# Swaps in a nanobody against ribosomal protein bS6

The target was small ribosomal subunit protein bS6 from an unclassified Candidatus Omnitrophota bacterium.

Target sequence: MEKYEGMLIVRPRLSEEDREKITKKIEQLITQEGGKVKNFQLWGERKLAQEIKKEKKGLYYLFHFSAEPQTIDKIRKGCRLEENILRLLIVRM

Starting nanobody, numbered sequentially along the chain: QVQLQESGGGLVQAGDSLRLSCAASGRTLNGYQMGWFRQAPGKEREFVAGIHWSFGLTHYADFVKGRFTISRDNVKNTVYLQMNSLKPEDTAVYYCAASRSPRLVMRVGEVDYWGQGTQVTVSS

The two are predicted to dock like this:
């Protein structure tokens, strides 16, 4: 078990329901592999440094979890086709 | 552990600019929010600005928004506070801080490591 932090950027103007589907999906990918989510916090809407998928702004989350290292690739693969994710970054703490 | 060393303080006139530096040593700063607090004589230490190390996200106290800019240099493990349009009210000891708290606005009780402080004095 290693400790990780992630940054999730989603399209602005998503409904609360659509945002929850995304954050819940990530949490489930973590927990189904035996990981544990410590927190998942909305930081708010911010300008992107570079335009992504024709968006100039994104809605930012910071999250923290523990997992086995192989879980990281499963999270990335599980999110690959999600149209509403602009960016997902995960780093070891 | 993390060691923090501030530099760049001094005596300046109102309207001047000053850049503070905070060199961090000991380990990777992944998972930390780095930031600046200040404390004027007789007052409590108050949050000024923060930057999340891994992702570069910044946050500012309302009273300094627009005048101060926080930044970081990943190679030098250094955090900066660019202070423009300084006022006598900005006179304080400025402290570098590191915290593992995920909170946007750092709180004094959540700070894991403090620097020793650097004096900034702004004369009229």
């Amino acid at each position: 078990m290693e400790k990780y932090e992630g940054m999730l950027i989603v399209r602005p103007r998503l409904s609360e329901e659509d945002r929850e589907k995304i954050t819940k999906k990530i949490e489930q990918l973590i927990t189904q592999e035996g990981g544990k989510v410590k927190n998942f916090q909305l930081w708010g809407e911010r300008k992107l440094a570079q335009e992504i998928k024709k968006e100039k702004k994104g809605l930012y989350y910071l999250f923290h979890f523990s997992a086995e290292p192989q879980t990281i690739d499963k999270i990335r693969k599980g999110c690959r086709l999600e149209e509403n994710i602009l960016r997902l970054l995960i780093v070891r703490m | 552990q993390v060691q923090l060393q501030e530099s760049g303080g001094g005596l300046v006139q109102a309207g001047d600019s000053l850049r503070l530096s905070c060199a961090a040593s000991g380990r990777t700063l992944n998972g930390y929010q780095m930031g600046w607090f200040r404390q004027a004589p007789g007052k409590e230490r108050e949050f000024v600005a923060g930057i999340h190390w891994s992702f570069g996200l910044t946050h500012y106290a309302d009273f300094v928004k627009g005048r101060f800019t926080i930044s970081r240099d990943n190679v030098k493990n250094t955090v900066y506070l660019q202070m423009n349009s300084l006022k006598p009210e900005d006179t304080a000891v400025y402290y570098c801080a590191a915290s593992r708290s995920p909170r946007l606005v750092m709180r004094v009780g959540e700070v894991d490591y403090w620097g020793q402080g650097t004096q900034v004095t702004v004369s009229s």

All structures and binding changes reported here were predicted by computation, not observed in experiments.

## Design 1: phenylalanine 55 to histidine

The starting nanobody served as the first template. Its Phe55, in CDR2, lay against the target's Glu5, Gly6, Met7, Leu62, Leu89 and Val91. With histidine there, the design came out far behind in the prediction and was dropped. No reliable pose emerged. The smaller, more polar ring probably suited this largely hydrophobic patch poorly.

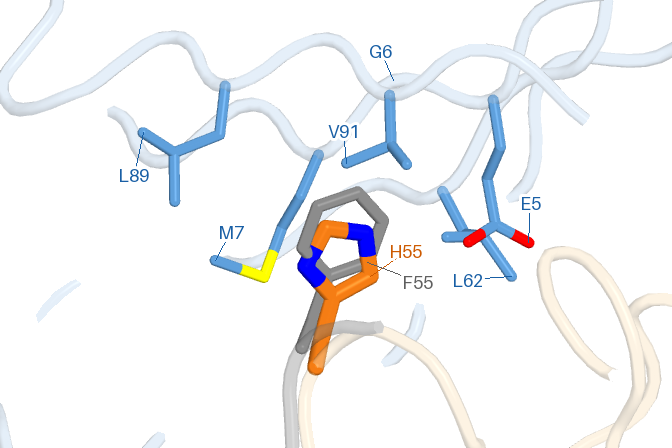
Phenylalanine 55 (gray) to histidine (orange), with target Glu5, Gly6, Met7, Leu62, Leu89 and Val91 in blue. In every panel, a dashed line is a polar contact in that particular model; the text follows the consensus of the predictions, so the two can differ.

## Design 2: histidine 52 to serine

His52 in CDR2 hydrogen-bonded to target Glu5 and touched Trp43 and Leu62. The serine swap came out ahead in the prediction and became the template.

Ser52 only grazed those residues. Binder Gln33 now reached target Trp43, and binder Leu57 reached target Leu62. Removing the ring may have let these neighbours settle closer, outweighing a lost backbone bond from binder Gly31 to Glu5 and the approach of binder Arg100 to the target's similarly charged Lys3.

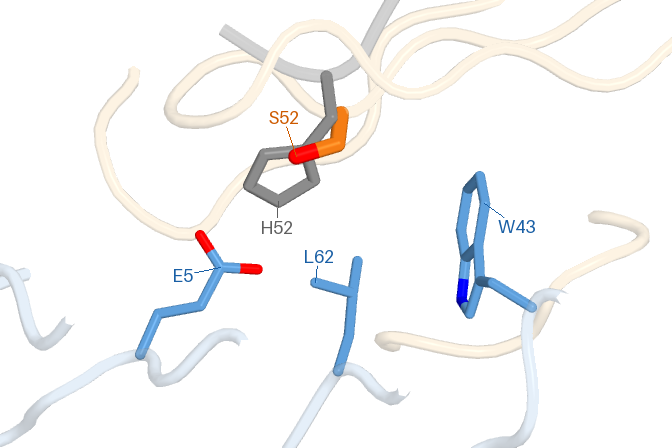
Histidine 52 to serine, with target Glu5, Trp43 and Leu62.

## Design 3: phenylalanine 55 to tyrosine

This swap added a hydroxyl to the ring covering target Met7, Leu62, Leu89 and Val91. The prediction put it behind the template, so Phe55 stayed. Tyr55 kept the packing and hydrogen-bonded to the target backbone at Glu5 and Leu89, while binder Pro102 met target Asn39. However, binder Ser54 lost its bond to Glu5. That loss, or the cost of burying a hydroxyl, may have exceeded the gains.

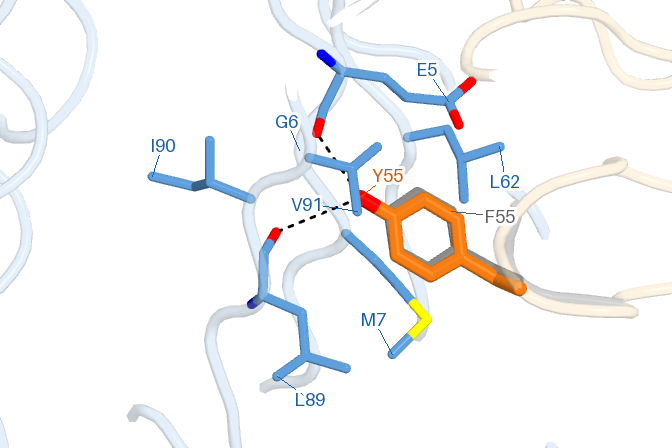
Phenylalanine 55 to tyrosine, among target residues including Glu5, Met7 and Leu89.

## Design 4: leucine 104 to proline

Leu104 in CDR3 rested on target Trp43. With proline in its place, the design came out ahead in the prediction and was carried forward. Pro104 still touched Trp43, and binder His59 now joined it there. The compact proline may have made room for His59 or steadied the loop.

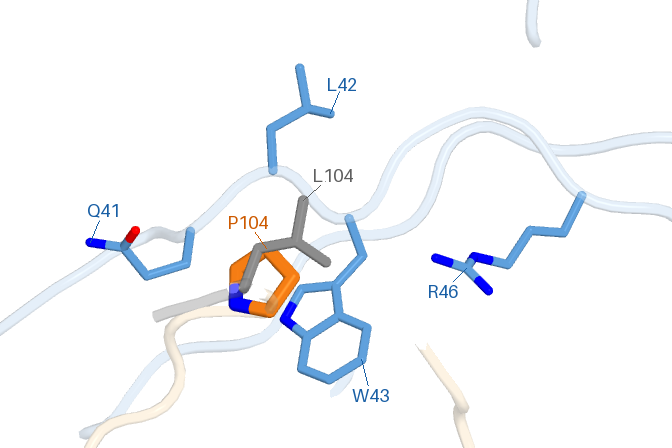
Leucine 104 to proline, with target Gln41, Leu42, Trp43 and Arg46.

## Design 5: phenylalanine 55 to asparagine

Asparagine replaced the Phe55 ring that spanned the target strands around Met7 and Leu89. This design finished far behind in the prediction and was discarded. The nanobody could not be placed with confidence, so there were no contacts to interpret. A short polar amide presumably could not cover the hydrophobic surface.

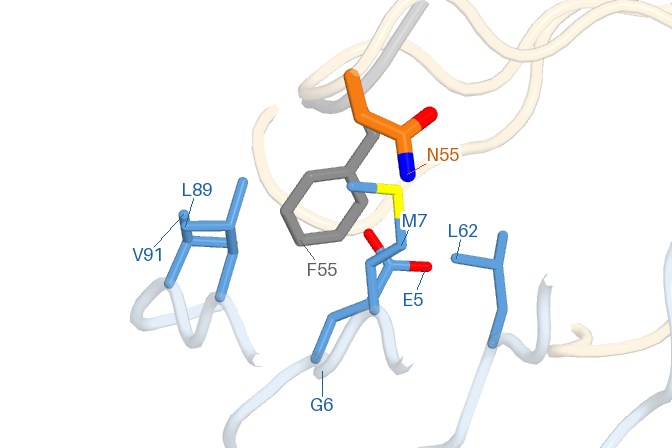
Phenylalanine 55 to asparagine, laid onto the earlier pose, near target Met7, Leu62, Leu89 and Val91.

## Design 6: proline 104 to arginine

Pro104, lying against target Trp43, was swapped for arginine. The two came out about level in the prediction, and proline stayed. Arg104 kept the Trp43 contact and added a hydrogen bond to the backbone of target Leu42. The cost of ordering a long side chain may have cancelled that gain.

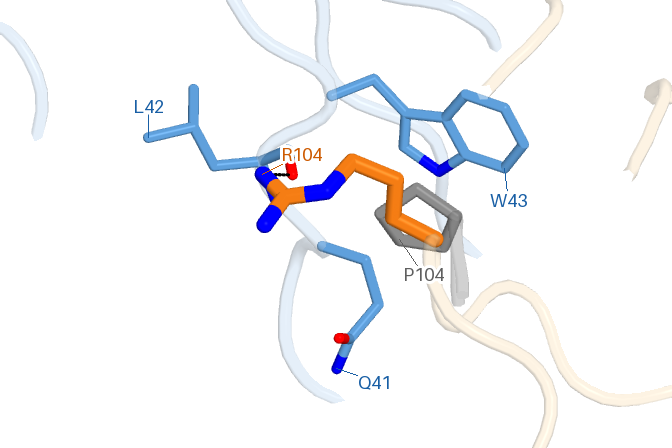
Proline 104 to arginine, beside target Gln41, Leu42 and Trp43.

## Design 7: glutamine 33 to isoleucine

Gln33 in CDR1 leaned on target Trp43. Isoleucine brought the design out ahead in the prediction, and it joined Ser52 and Pro104 in the template. Ile33 also met Trp43, and binder Gly31 regained its backbone bond to target Glu5. A branched hydrocarbon was probably a better partner for the indole ring than a polar amide.

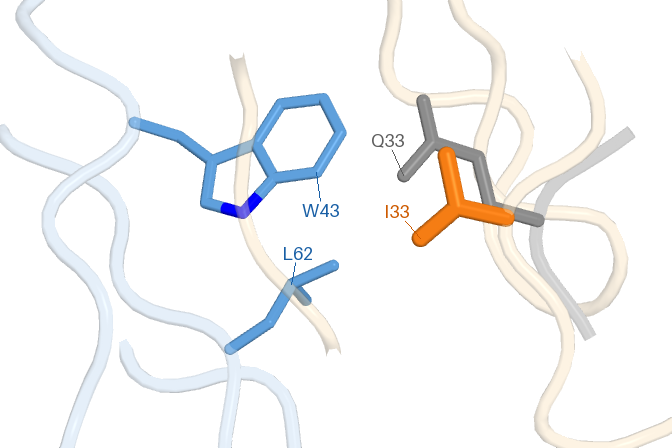
Glutamine 33 to isoleucine, with target Trp43 and Leu62.

## Design 8: proline 104 to leucine

With Ile33 present, the proline touching target Trp43 was returned to leucine. The reversal fell behind in the prediction and was not kept. Leu104 still reached Trp43, but binder His59 no longer did. This mirrored design 4 and suggested that position 104 mattered partly through its effect on His59.

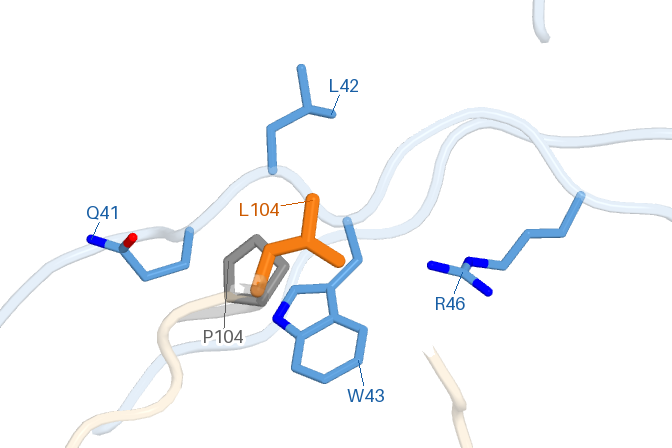
Proline 104 to leucine, near target Gln41, Leu42, Trp43 and Arg46.

## Design 9: serine 52 to valine

Ser52 made only faint contact with target Glu5, Trp43 and Leu62. Valine came out roughly even in the prediction, leaving the template unchanged.

Val52 nestled against Trp43 and Leu62. Binder Asn30 gained a hydrogen bond to the target's Arg92 backbone, and binder His59 gained one to target Arg46. Meanwhile the binder lost Gly31's bond to Glu5 and Leu57's contact with Leu62. The gains and losses appeared to balance.

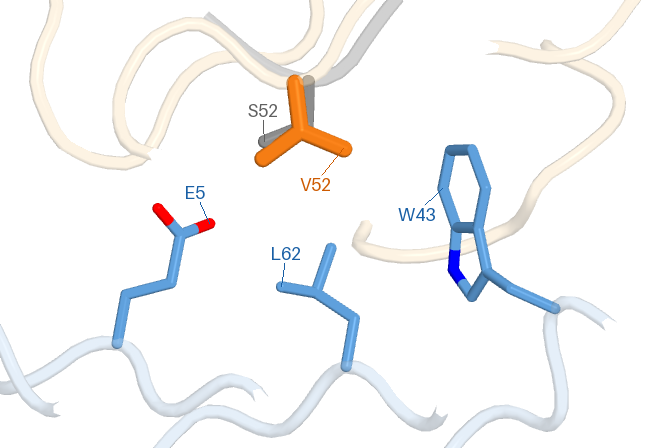
Serine 52 to valine, with target Glu5, Trp43 and Leu62.

## Design 10: glycine 31 to glutamine

Gly31 in CDR1 bonded through its backbone to target Glu5. In the prediction, the glutamine swap came out far behind, and glycine was retained. Gln31 touched target Met93, but binder Asn30 lost its own contact there, and neither position 31 nor binder Ser54 bonded to Glu5 any longer. Adding a side chain likely disturbed the fit of the loops around that glutamate.

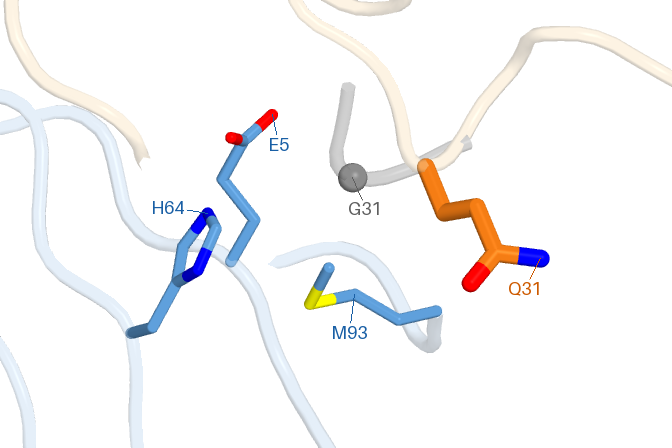
Glycine 31 to glutamine, with target Glu5, His64 and Met93.

## Design 11: leucine 57 to valine

Leu57 in CDR2 sat among target Trp43, Arg46, Tyr60 and Leu62. Shortening it to valine left the design about level in the prediction, so leucine stayed. Val57 reached only Trp43 and Tyr60, but binder His59 gained a hydrogen bond to Arg46, which may have offset the reduced packing.

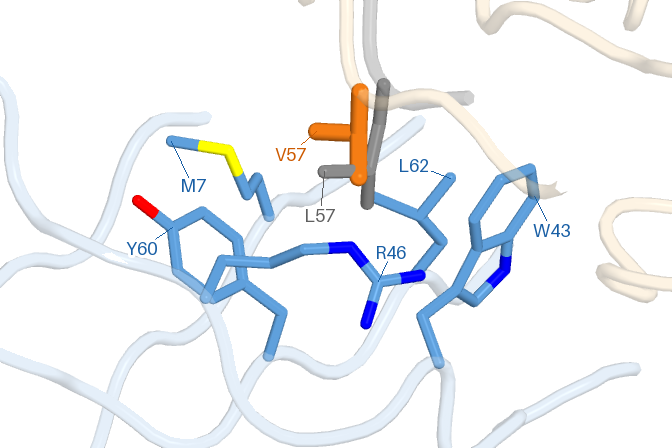
Leucine 57 to valine, among target Met7, Trp43, Arg46, Tyr60 and Leu62.

## Design 12: arginine 100 to glutamine

The backbone of Arg100 in CDR3 hydrogen-bonded to target His64. Glutamine came out neither ahead nor behind in the prediction and was not adopted. The His64 bond survived, binder Arg103 settled against target Gln41, and binder Gly31 lost its bond to target Glu5. Side-chain identity probably mattered little because the main chain made the contact.

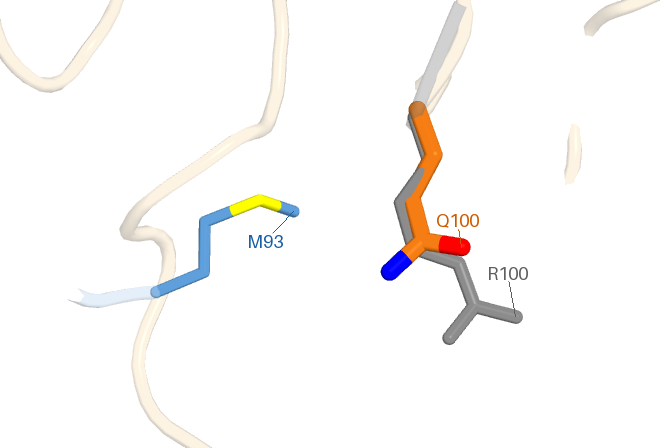
Arginine 100 to glutamine, with target Met93.

## Design 13: serine 52 to histidine

Ser52, which just brushed target Glu5, Trp43 and Leu62, was returned to histidine. The design came out far behind in the prediction, and serine stayed. His52 bonded to Glu5 again and touched Leu62, but missed Trp43, and binder Arg100 lost its bond to target His64. The gap was wider than in design 2, perhaps because Ile33 and Pro104 left less room for the ring.

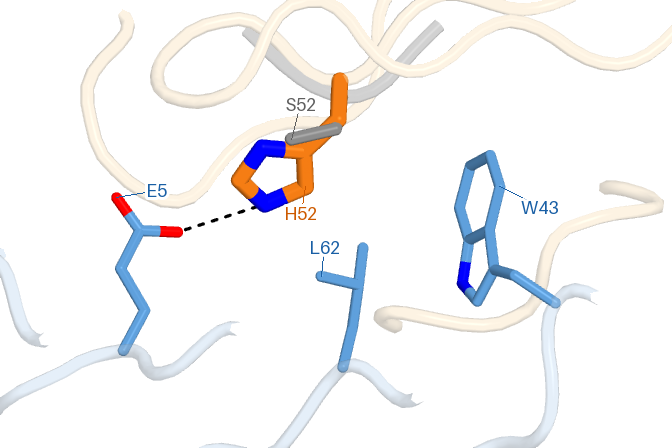
Serine 52 to histidine, beside target Glu5, Trp43 and Leu62.

## Design 14: threonine 58 to methionine

Thr58 in CDR2 held target Arg46 through a backbone hydrogen bond. The prediction placed methionine about level with the template, which was retained. Met58 made the same bond and nothing new, suggesting that its longer side chain found no useful surface.

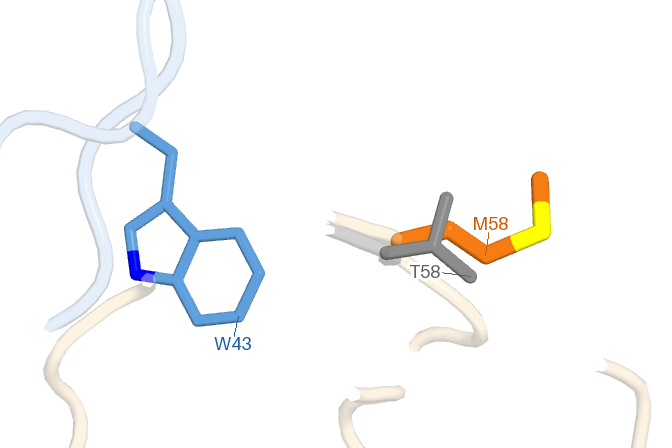
Threonine 58 to methionine, with target Trp43.

## Design 15: arginine 103 to isoleucine

Arg103 in CDR3 skimmed target Gln41 and Trp43. The isoleucine swap ended in a near tie in the prediction and was set aside. Ile103 lay more fully against Gln41, and binder Asn30 bonded to the target's Arg92 backbone. The contacts did not explain why these additions brought no advantage.

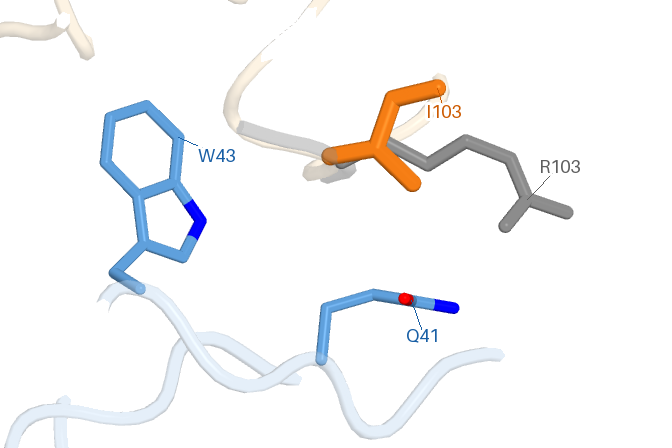
Arginine 103 to isoleucine, near target Gln41 and Trp43.

## Design 16: threonine 58 to aspartate

Aspartate put a negative charge where the Thr58 backbone bonded to target Arg46. It came out about even in the prediction, and threonine remained. Asp58 kept the bond and added a salt bridge to Arg46. The ion pair may have only repaid the cost of stripping water from the charges.

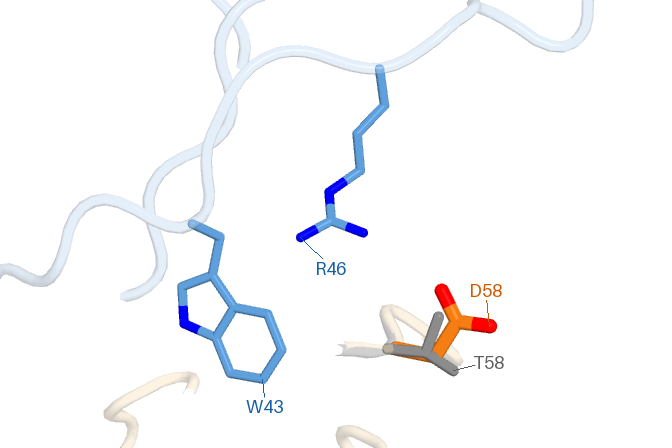
Threonine 58 to aspartate, with target Trp43 and Arg46.

## Design 17: threonine 58 to phenylalanine

An aromatic ring replaced the small side chain of Thr58, the backbone partner of target Arg46. The design drew roughly level in the prediction and was not carried forward. Phe58 preserved the bond, and binder Asn30 gained one to the target's Arg92 backbone. The ring itself found no partner, consistent with a position that worked through its main chain.

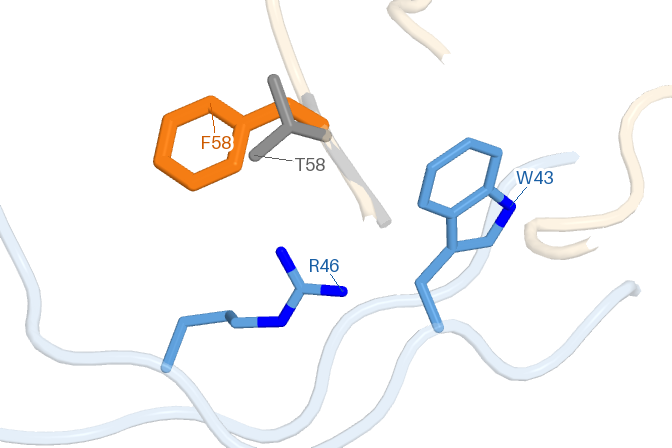
Threonine 58 to phenylalanine, beside target Trp43 and Arg46.

## Design 18: proline 102 to alanine

Pro102 in CDR3 touched target Gln41 and His64 and made a backbone hydrogen bond to Trp43. Alanine came out about level in the prediction, so the template stood. Ala102 kept that bond but contacted target Leu62 instead. Binder His59 gained a bond to target Arg46, while binder Gly31 lost its bond to target Glu5, apparently an even exchange.

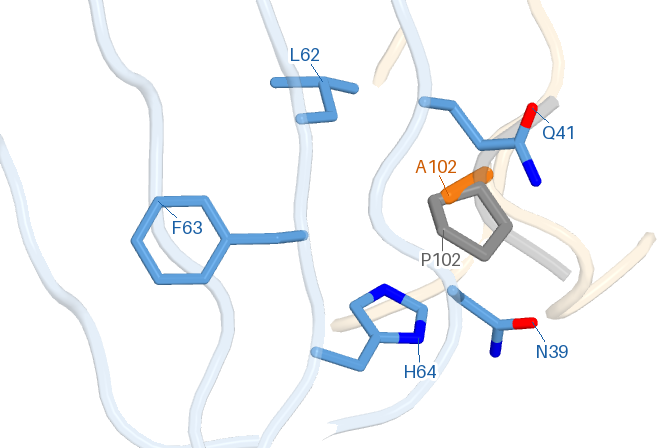
Proline 102 to alanine, with target Asn39, Gln41, Leu62, Phe63 and His64.

## The final design

The best design overall was design 7, which combined histidine 52 to serine, leucine 104 to proline and glutamine 33 to isoleucine. It came out far ahead of the starting nanobody in the prediction, with a confidently modelled interface.

Final sequence: QVQLQESGGGLVQAGDSLRLSCAASGRTLNGYIMGWFRQAPGKEREFVAGISWSFGLTHYADFVKGRFTISRDNVKNTVYLQMNSLKPEDTAVYYCAASRSPRPVMRVGEVDYWGQGTQVTVSS

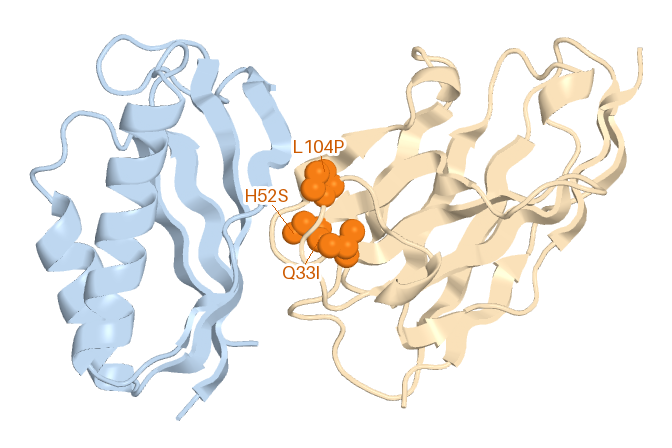
The final complex, with the target pale blue, the binder pale orange and the changed side chains as orange spheres.

## What the predictions favored

The predictions favored nonpolar cover for the target's strands. Binder Phe55 occupied the patch formed by target Met7, Leu62, Leu89 and Val91, and it beat every more polar replacement tried, even tyrosine. Binder Ile33, Leu57, His59 and Pro104 surrounded target Trp43. In that cluster, position 33 preferred a branched hydrocarbon to an amide, 57 accepted leucine or valine, and 104 did better with proline or arginine than with leucine.

Near target Glu5, small binder residues were favored: glycine at 31, and serine or valine at 52. Both swaps seen to break binder Ser54's bond to Glu5 fell behind, although that position was never itself swapped. Binder positions 58, 100 and 102 hydrogen-bonded through their backbones and, like 103, tolerated the replacements tried.

The changes to avoid were polarity at 55, glutamine at 31, histidine at 52 and leucine at 104. An added hydrogen bond or salt bridge was no assurance of better predicted binding, and the gains seemed to come instead from a closer fit around target Trp43.